Client: The target is an oligoketide cyclase from Parvularculaceae, possibly just one domain of it. How does my 89-residue minibinder sit on it?

Target sequence: MGHHQERTFVPFTPTQMFDLVAAVEDYPRFIPWIEALRVKERKAEHLVADMIVKYTIFRESFRSRVALDRPNMAIDVDYIRGPLKSLSNHWRFEKEPNGCTIDFCIDFEFKNPLLQTVANQLIDKAFRRLSSAFTDEAHRRYQPIAATASKTA

Starting design: DEEIKEAVIKIYEAVKEAKKEAKKEDPNPKKALKIVEFLQDTVREAQFFMAFVEPDDGDEEAQALIKILNYLLKVLEAIKKYLEKKAGN

This is the structural model for those sequences.
């Protein structure tokens, strides 16, 4: 079983970051390896989506169930169908005085143990690229919270 | 980087063995299909992982490995279709 966790500060509100991650239909516009995303089911507290990952000539479809917990500023994604044995990830958006701390966690398992070993050695680099795509999009979409210390002091 | 190359070489050799097994006069086509399907999953997992690790095509070695993986997937699909016909599917 592979695992990656990171905590990242962004100068945006938890609600802004929650909304960004929850807007899965936008992913193809800013995540390079996502070609398309189709929402199959949408409810107030969850959605099911098919995501097509493309990298050069590689194309593969993933189906995920996304649980949306706005009261707790949490998003949980479970893998229903795709090429891996299992995949899940968890987002928490914690309020800070000048922004938000994003706690991102992902657990994954490959069917082939050899690939699991290789993935475990490279996982942090791979998933930092994913989190950077969301941070970059937030900067394009939102105005950063100004550092209030420089104005109130 | 060397770990990914070694993994691709091992996958390549496993596909060669699956091809040899599929061509034997008295194969067990149901068992052979399970092996081919497992190898298809393995190649797709490797391709998926490479999309996260090496997303652009500035690295010639990474591009070559991706092309090898795509070739192997095509070989496995051909073997699968052959075995399905022998199994009466």
């Amino acid at each position: 079983m592979g695992h990656h966790q990171e905590r990242t500060f962004v100068p945006f509100t938890p609600t802004q970051m929650f909304d960004l991650v929850a807007a899965v239909e936008d992913y193809p516009r800013f995540i390079p390896w996502i070609e398309a995303l189709r929402v199959k089911e949408r409810k107030a507290e969850h959605l099911v989506a098919d995501m097509i990952v493309k990298y050069t000539i590689f194309r593969e479809s993933f189906r995920s169930r996304v649980a949306l917990d706005r009261p707790n500023m949490a998003i949980d994604v479970d893998y229903i169908r795709g090429p891996l044995k299992s995949l899940s990830n968890h987002w928490r958006f914690e309020k800070e005085p000048n922004g938000c701390t994003i706690d991102f966690c992902i657990d994954f398992e490959f069917k082939n143990p050899l690939l699991q070993t290789v993935a475990n050695q490279l996982i942090d680099k791979a998933f930092r690229r994913l989190s950077s795509a969301f941070t970059d999009e937030a900067h394009r979409r939102y105005q950063p919270i100004a550092a209030t210390a420089s104005k109130t002091a | 980087d060397e770990e990914i190359k070694e993994a691709v070489i091992k996958i390549y050799e496993a596909v060669k063995e699956a091809k040899k097994e599929a061509k034997k006069e008295d194969p067990n086509p149901k068992k052979a299909l399970k092996i081919v399907e497992f190898l298809q999953d393995t190649v797709r997992e490797a391709q998926f992982f490479m999309a996260f690790v090496e997303p652009d095509d500035g690295d010639e070695e990474a591009q070559a490995l991706i092309k090898i993986l795509n070739y192997l997937l095509k070989v496995l699909e051909a073997i699968k279709k052959y075995l399905e016909k022998k199994a009466g599917n």

Consultant: The prediction finds no reliable placement for it. All the structures and binding outcomes we discuss are computed, and none is measured.

Client: The starting design is the current lead, then. What about A7M in its first helix with E45Q in its second?

Consultant: Computed binding is about unchanged, so neither edit is kept. A pose does emerge, with M7 against target L115 and V118. Q45 lies on target P83, F110, K111 and L115 and hydrogen-bonds to the K111 backbone. These contacts bring no clear predicted gain.

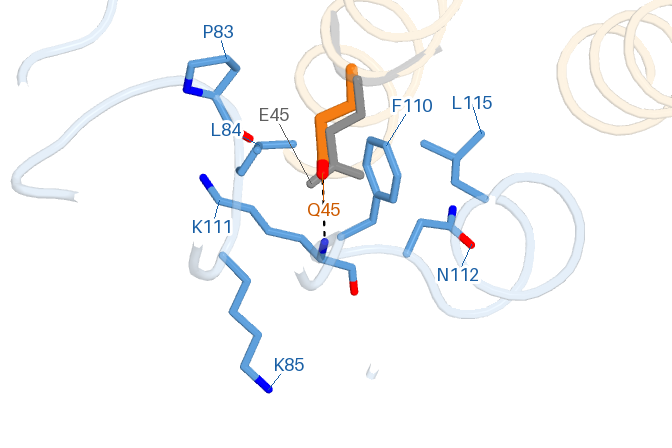
E45Q near target P83, F110, K111 and L115, with the old side chain gray, the new one orange and target residues blue. Throughout, dashed lines are the polar contacts of just the one model drawn; only those that persist from model to model count as bonds in the text.

Client: And F49Y with F52D, both in helix 2?

Consultant: This mutant scores below the current lead and is dropped. Neither design has a dependable pose, so contacts cannot explain it. Both edits add polarity, which may weaken a hydrophobic face.

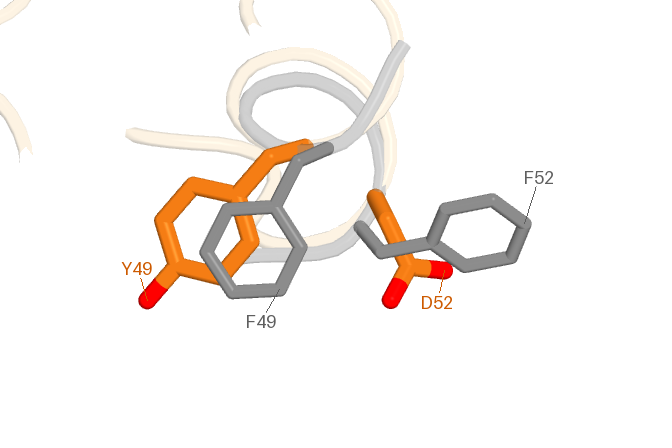
F49Y and F52D, with the old binder laid onto the new pose and no target residue near enough to draw.

Client: What does F49I do with I66M, in helix 3?

Consultant: The pair is predicted to bind better and becomes the current lead. The binder now has a defined pose: I49 rests on target F110, L115 and A119, and M66 on target Y55 and F58. Both nonpolar side chains plausibly suit these greasy patches, though their contributions cannot be separated.

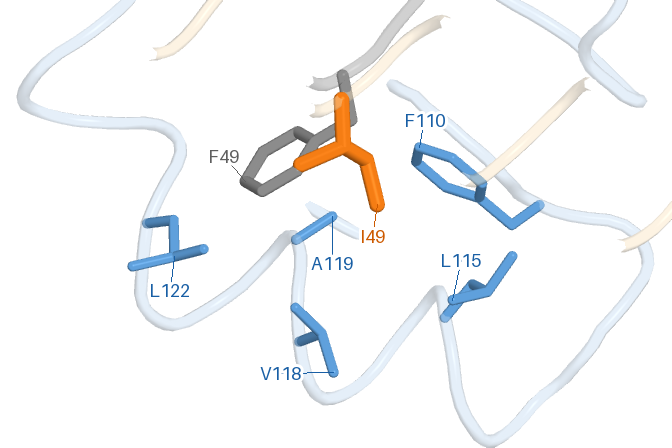
F49I beside target F110, L115, V118 and A119.

Client: Suppose I make I49T, plus A62M in helix 3?

Consultant: Computed binding goes down sharply, and both are discarded. No reliable pose remains. Threonine would put a hydroxyl where I49 meets hydrophobic target residues, while methionine might crowd a spot where A62 only grazes target Y55. Either could be responsible.

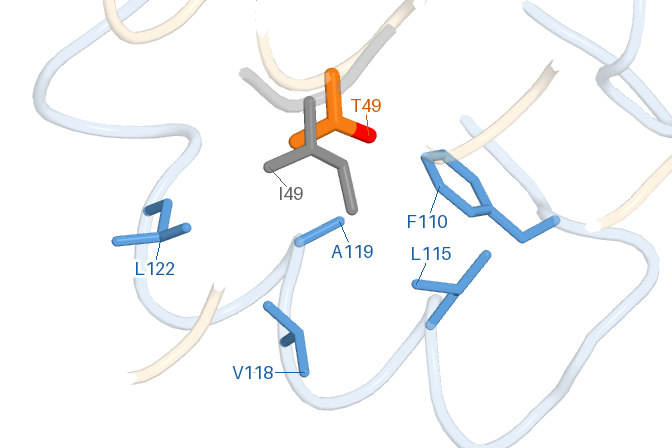
I49T beside target F110, L115, V118 and A119.

Client: What about F48K alone, in helix 2?

Consultant: It is strongly disfavored by the calculation, so the current lead stands. F48 nestles against target F62, L84 and F110, whereas the lysine mutant has no trustworthy placement. Burying a charge among those residues is probably costly.

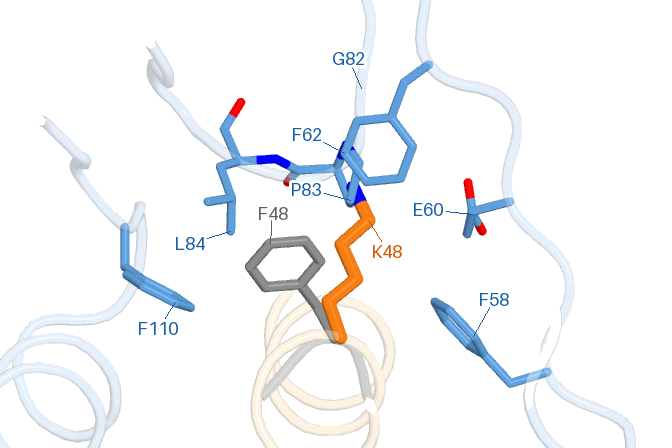
F48K laid onto the earlier design's pose, near target F58, F62, L84 and F110.

Client: And F48I?

Consultant: That edit is predicted to boost binding and is carried forward. I48 keeps target F62 and L84, gives up F110, and adds F58 and P83. Taken with the lysine result, this suggests a hydrophobic site where a compact, branched side chain fits better than a ring.

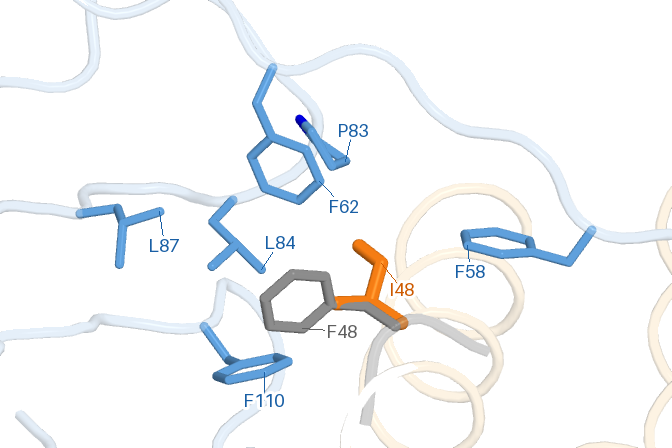
F48I among target F58, F62, P83, L84 and F110.

Client: How about D41N in helix 2, with D57M in the following loop?

Consultant: The mutant scores level with the current lead, which stays. N41 trades a salt bridge with target K111 for a hydrogen bond to the target's P83 backbone. M57 loses the aspartate's faint contact with target Y55 and T56. With other contacts shifting too, gains and losses may cancel.

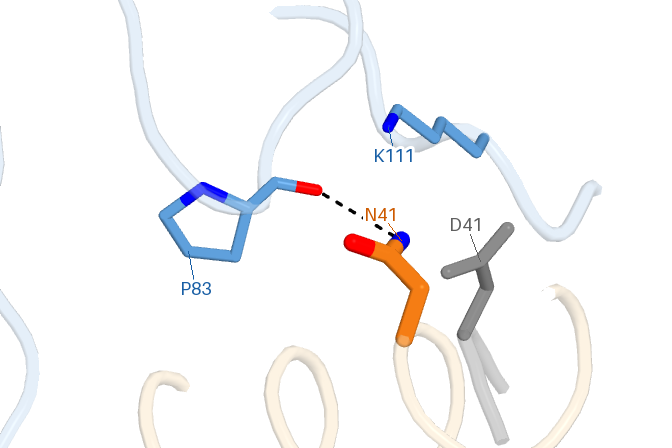
D41N near target P83 and K111.

Client: What happens with T42I in helix 2 and N70V in helix 3?

Consultant: They are predicted to bind far worse and are left behind. The pose becomes uncertain. T42 hydrogen-bonds to target N112 and touches L115, while N70 lies against target I57. Isoleucine cannot make that hydrogen bond, a plausible cause, but N70V may also contribute.

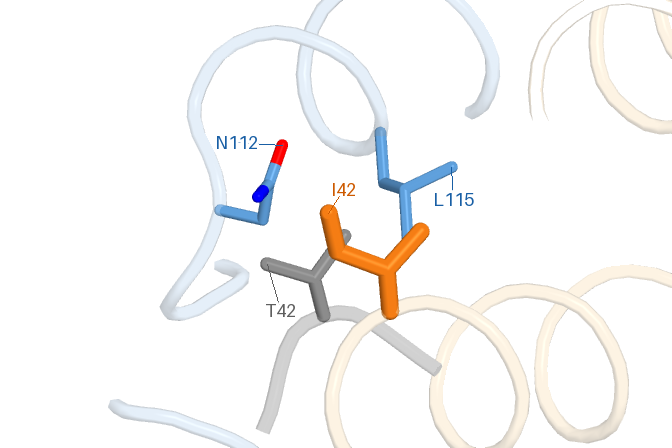
T42I beside target N112 and L115.

Client: And E3Y in helix 1, with D57Q?

Consultant: Computed binding hardly moves, so neither is adopted. Y3 extends the glutamate's contact with target V118 to Q121 and L122. Q57 settles against target Y55 and T56, hydrogen-bonding to the T56 backbone, while binder I48 loses target L84. More contacts need not improve a prediction.

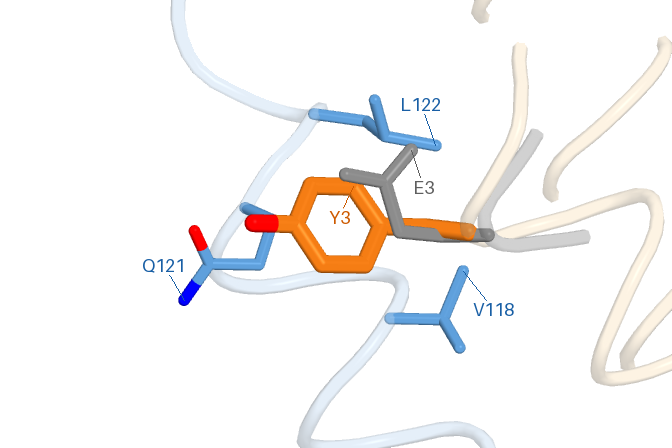
E3Y beside target V118, Q121 and L122.

Client: What of F52V, with P55E in the loop after helix 2?

Consultant: The calculation favors this mutant, making it the current lead. V52 retains the ring's contacts with target W33 and I123, adds A126, and hydrogen-bonds through its backbone to target R129. E55 touches R129, as proline does, and adds a salt bridge with target K125. Binder M50 and D57 also engage target Y55, though I48 loses target L84. Closer seating or charge pairing could explain the gain.

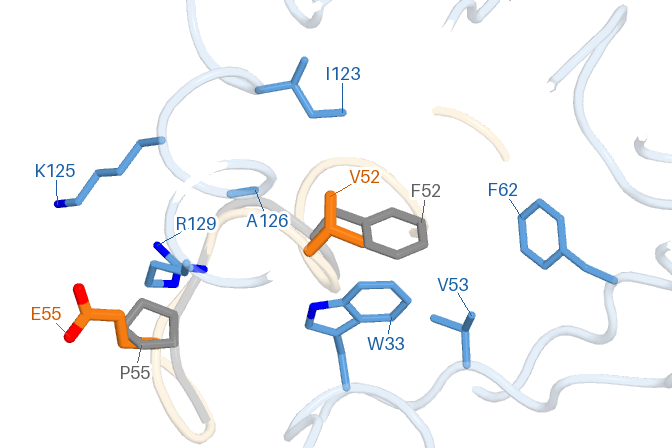
F52V and P55E near target W33, I123, K125, A126 and R129.

Client: How does I4M in helix 1 fare with V52L?

Consultant: It scores about the same, and the current lead is retained. L52 keeps target W33, I123 and the backbone bond to R129, but loses A126. Where I4 leans on target L122, M4 only brushes V118 and L122. Position 52 seems to tolerate either aliphatic side chain.

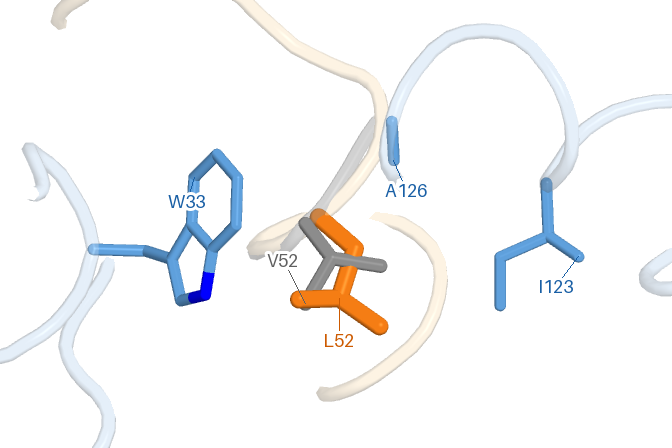
V52L beside target W33, I123 and A126.

Client: And E3I with T42S?

Consultant: Computed binding goes up, and both edits join the current lead. I3 covers target V118, Q121 and L122, where glutamate reaches only L122. S42 lets go of target L115 but preserves the hydrogen bond to N112. Along helix 1, I4 shifts from target L122 to V118, while A7 and I11 pick up target L114 and L115. The helix may seat better, though neither edit is isolated.

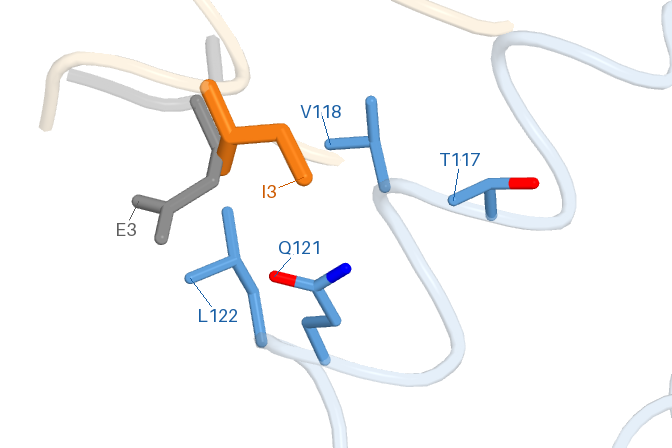
E3I beside target V118, Q121 and L122.

Client: What about Q47M in helix 2, with A62V?

Consultant: Predicted binding is essentially unchanged, so we keep neither. M47 lies on target F58, as glutamine does, and V62 makes fuller contact with target Y55 than alanine. Binder E55 regains a salt bridge with target K125 that the current lead lacks. Extra hydrophobicity here brings no evident benefit.

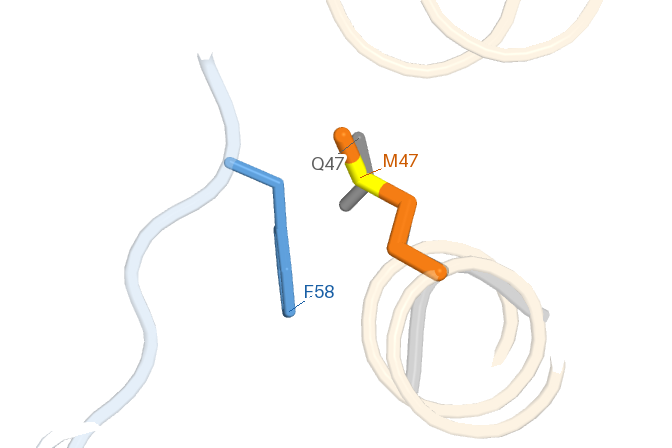
Q47M beside target F58.

Client: And E45K with V53I, both in helix 2?

Consultant: Together they are predicted to diminish binding greatly, and are dropped. The mutant has no convincing pose. E45 lies on target L84, F110 and K111 and hydrogen-bonds to the backbone of K111 and N112. Lysine cannot accept such bonds and may repel K111. However, V53 touches target L122 and bonds through its backbone to R129, so added bulk there could also hurt.

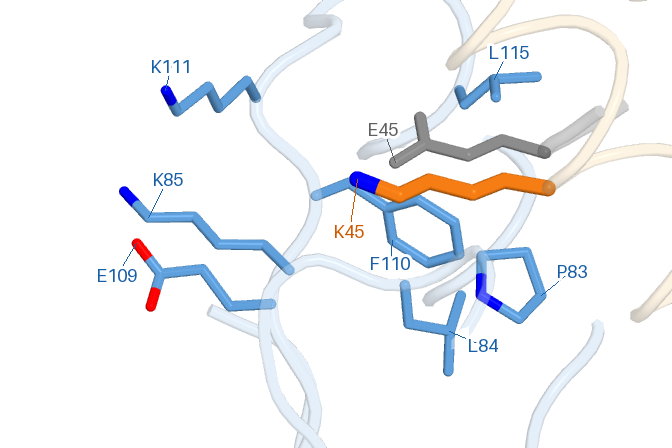
E45K near target L84, K85, F110 and K111.

Client: What does R44K do, in helix 2?

Consultant: The calculation is indifferent, so arginine stays. Lysine preserves both the salt bridge with target E60 and the contact with target P83. Either positive side chain appears to serve.

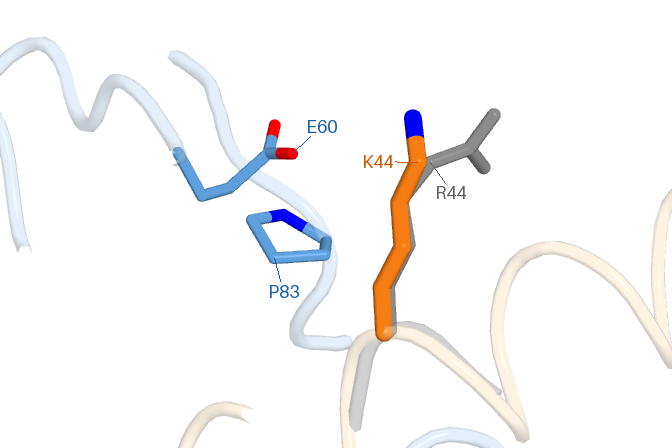
R44K beside target E60 and P83.

Client: And I3L with E45D?

Consultant: This mutant scores on a par with the current lead and is not taken up. L3 touches the same target residues as I3. D45 swaps target L84 for L115 but keeps the hydrogen bonds to the K111 and N112 backbone. Nearby contacts reshuffle, yet both edits conserve the chemistry, which may explain the tie.

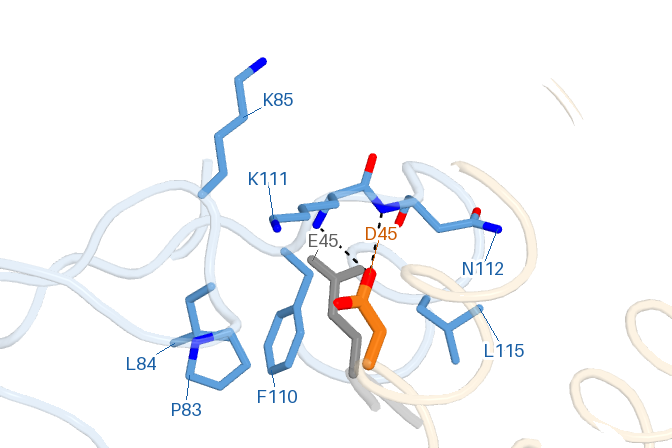
E45D near target L84, F110, K111, N112 and L115.

Client: Which design comes out best overall?

Consultant: The one carrying E3I, T42S, F48I, F49I, F52V, P55E and I66M. It is predicted to bind far better than the start, with a confidently modelled interface.

Final design: DEIIKEAVIKIYEAVKEAKKEAKKEDPNPKKALKIVEFLQDSVREAQIIMAVVEEDDGDEEAQALMKILNYLLKVLEAIKKYLEKKAGN

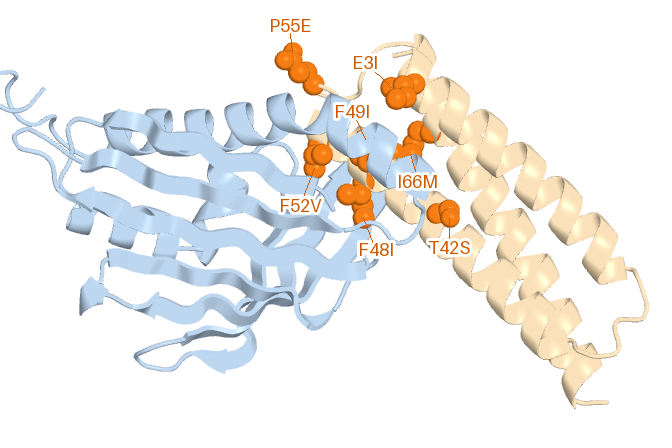
The whole final complex, with the target pale blue, the binder pale orange and side chains that differ from the start as orange spheres.

Client: So what does this target want from a binder?

Consultant: The predictions favor compact hydrophobic side chains along helix 2: I48 against target F58, F62 and P83; I49 against target F110, L115, V118 and A119; and valine or leucine at 52 against target W33 and I123. Flanking them, isoleucine or leucine at binder position 3 covers target V118 and L122, and M66 meets target Y55 and F58.

Around that core, they favor a small hydroxyl side chain at 42 for target N112, a positive charge at 44 for target E60, and a hydrogen-bond acceptor at 45 for the target's K111 backbone. The backbone of binder 52 and 53 bonds to target R129. E55 sits there too, though its salt bridge with target K125 comes and goes.

The clearest thing to avoid is lysine at 48. The predictions also disfavor polar residues at 49 and 52, isoleucine at 42 and lysine at 45, but each comes paired with another edit, so those warnings are less certain.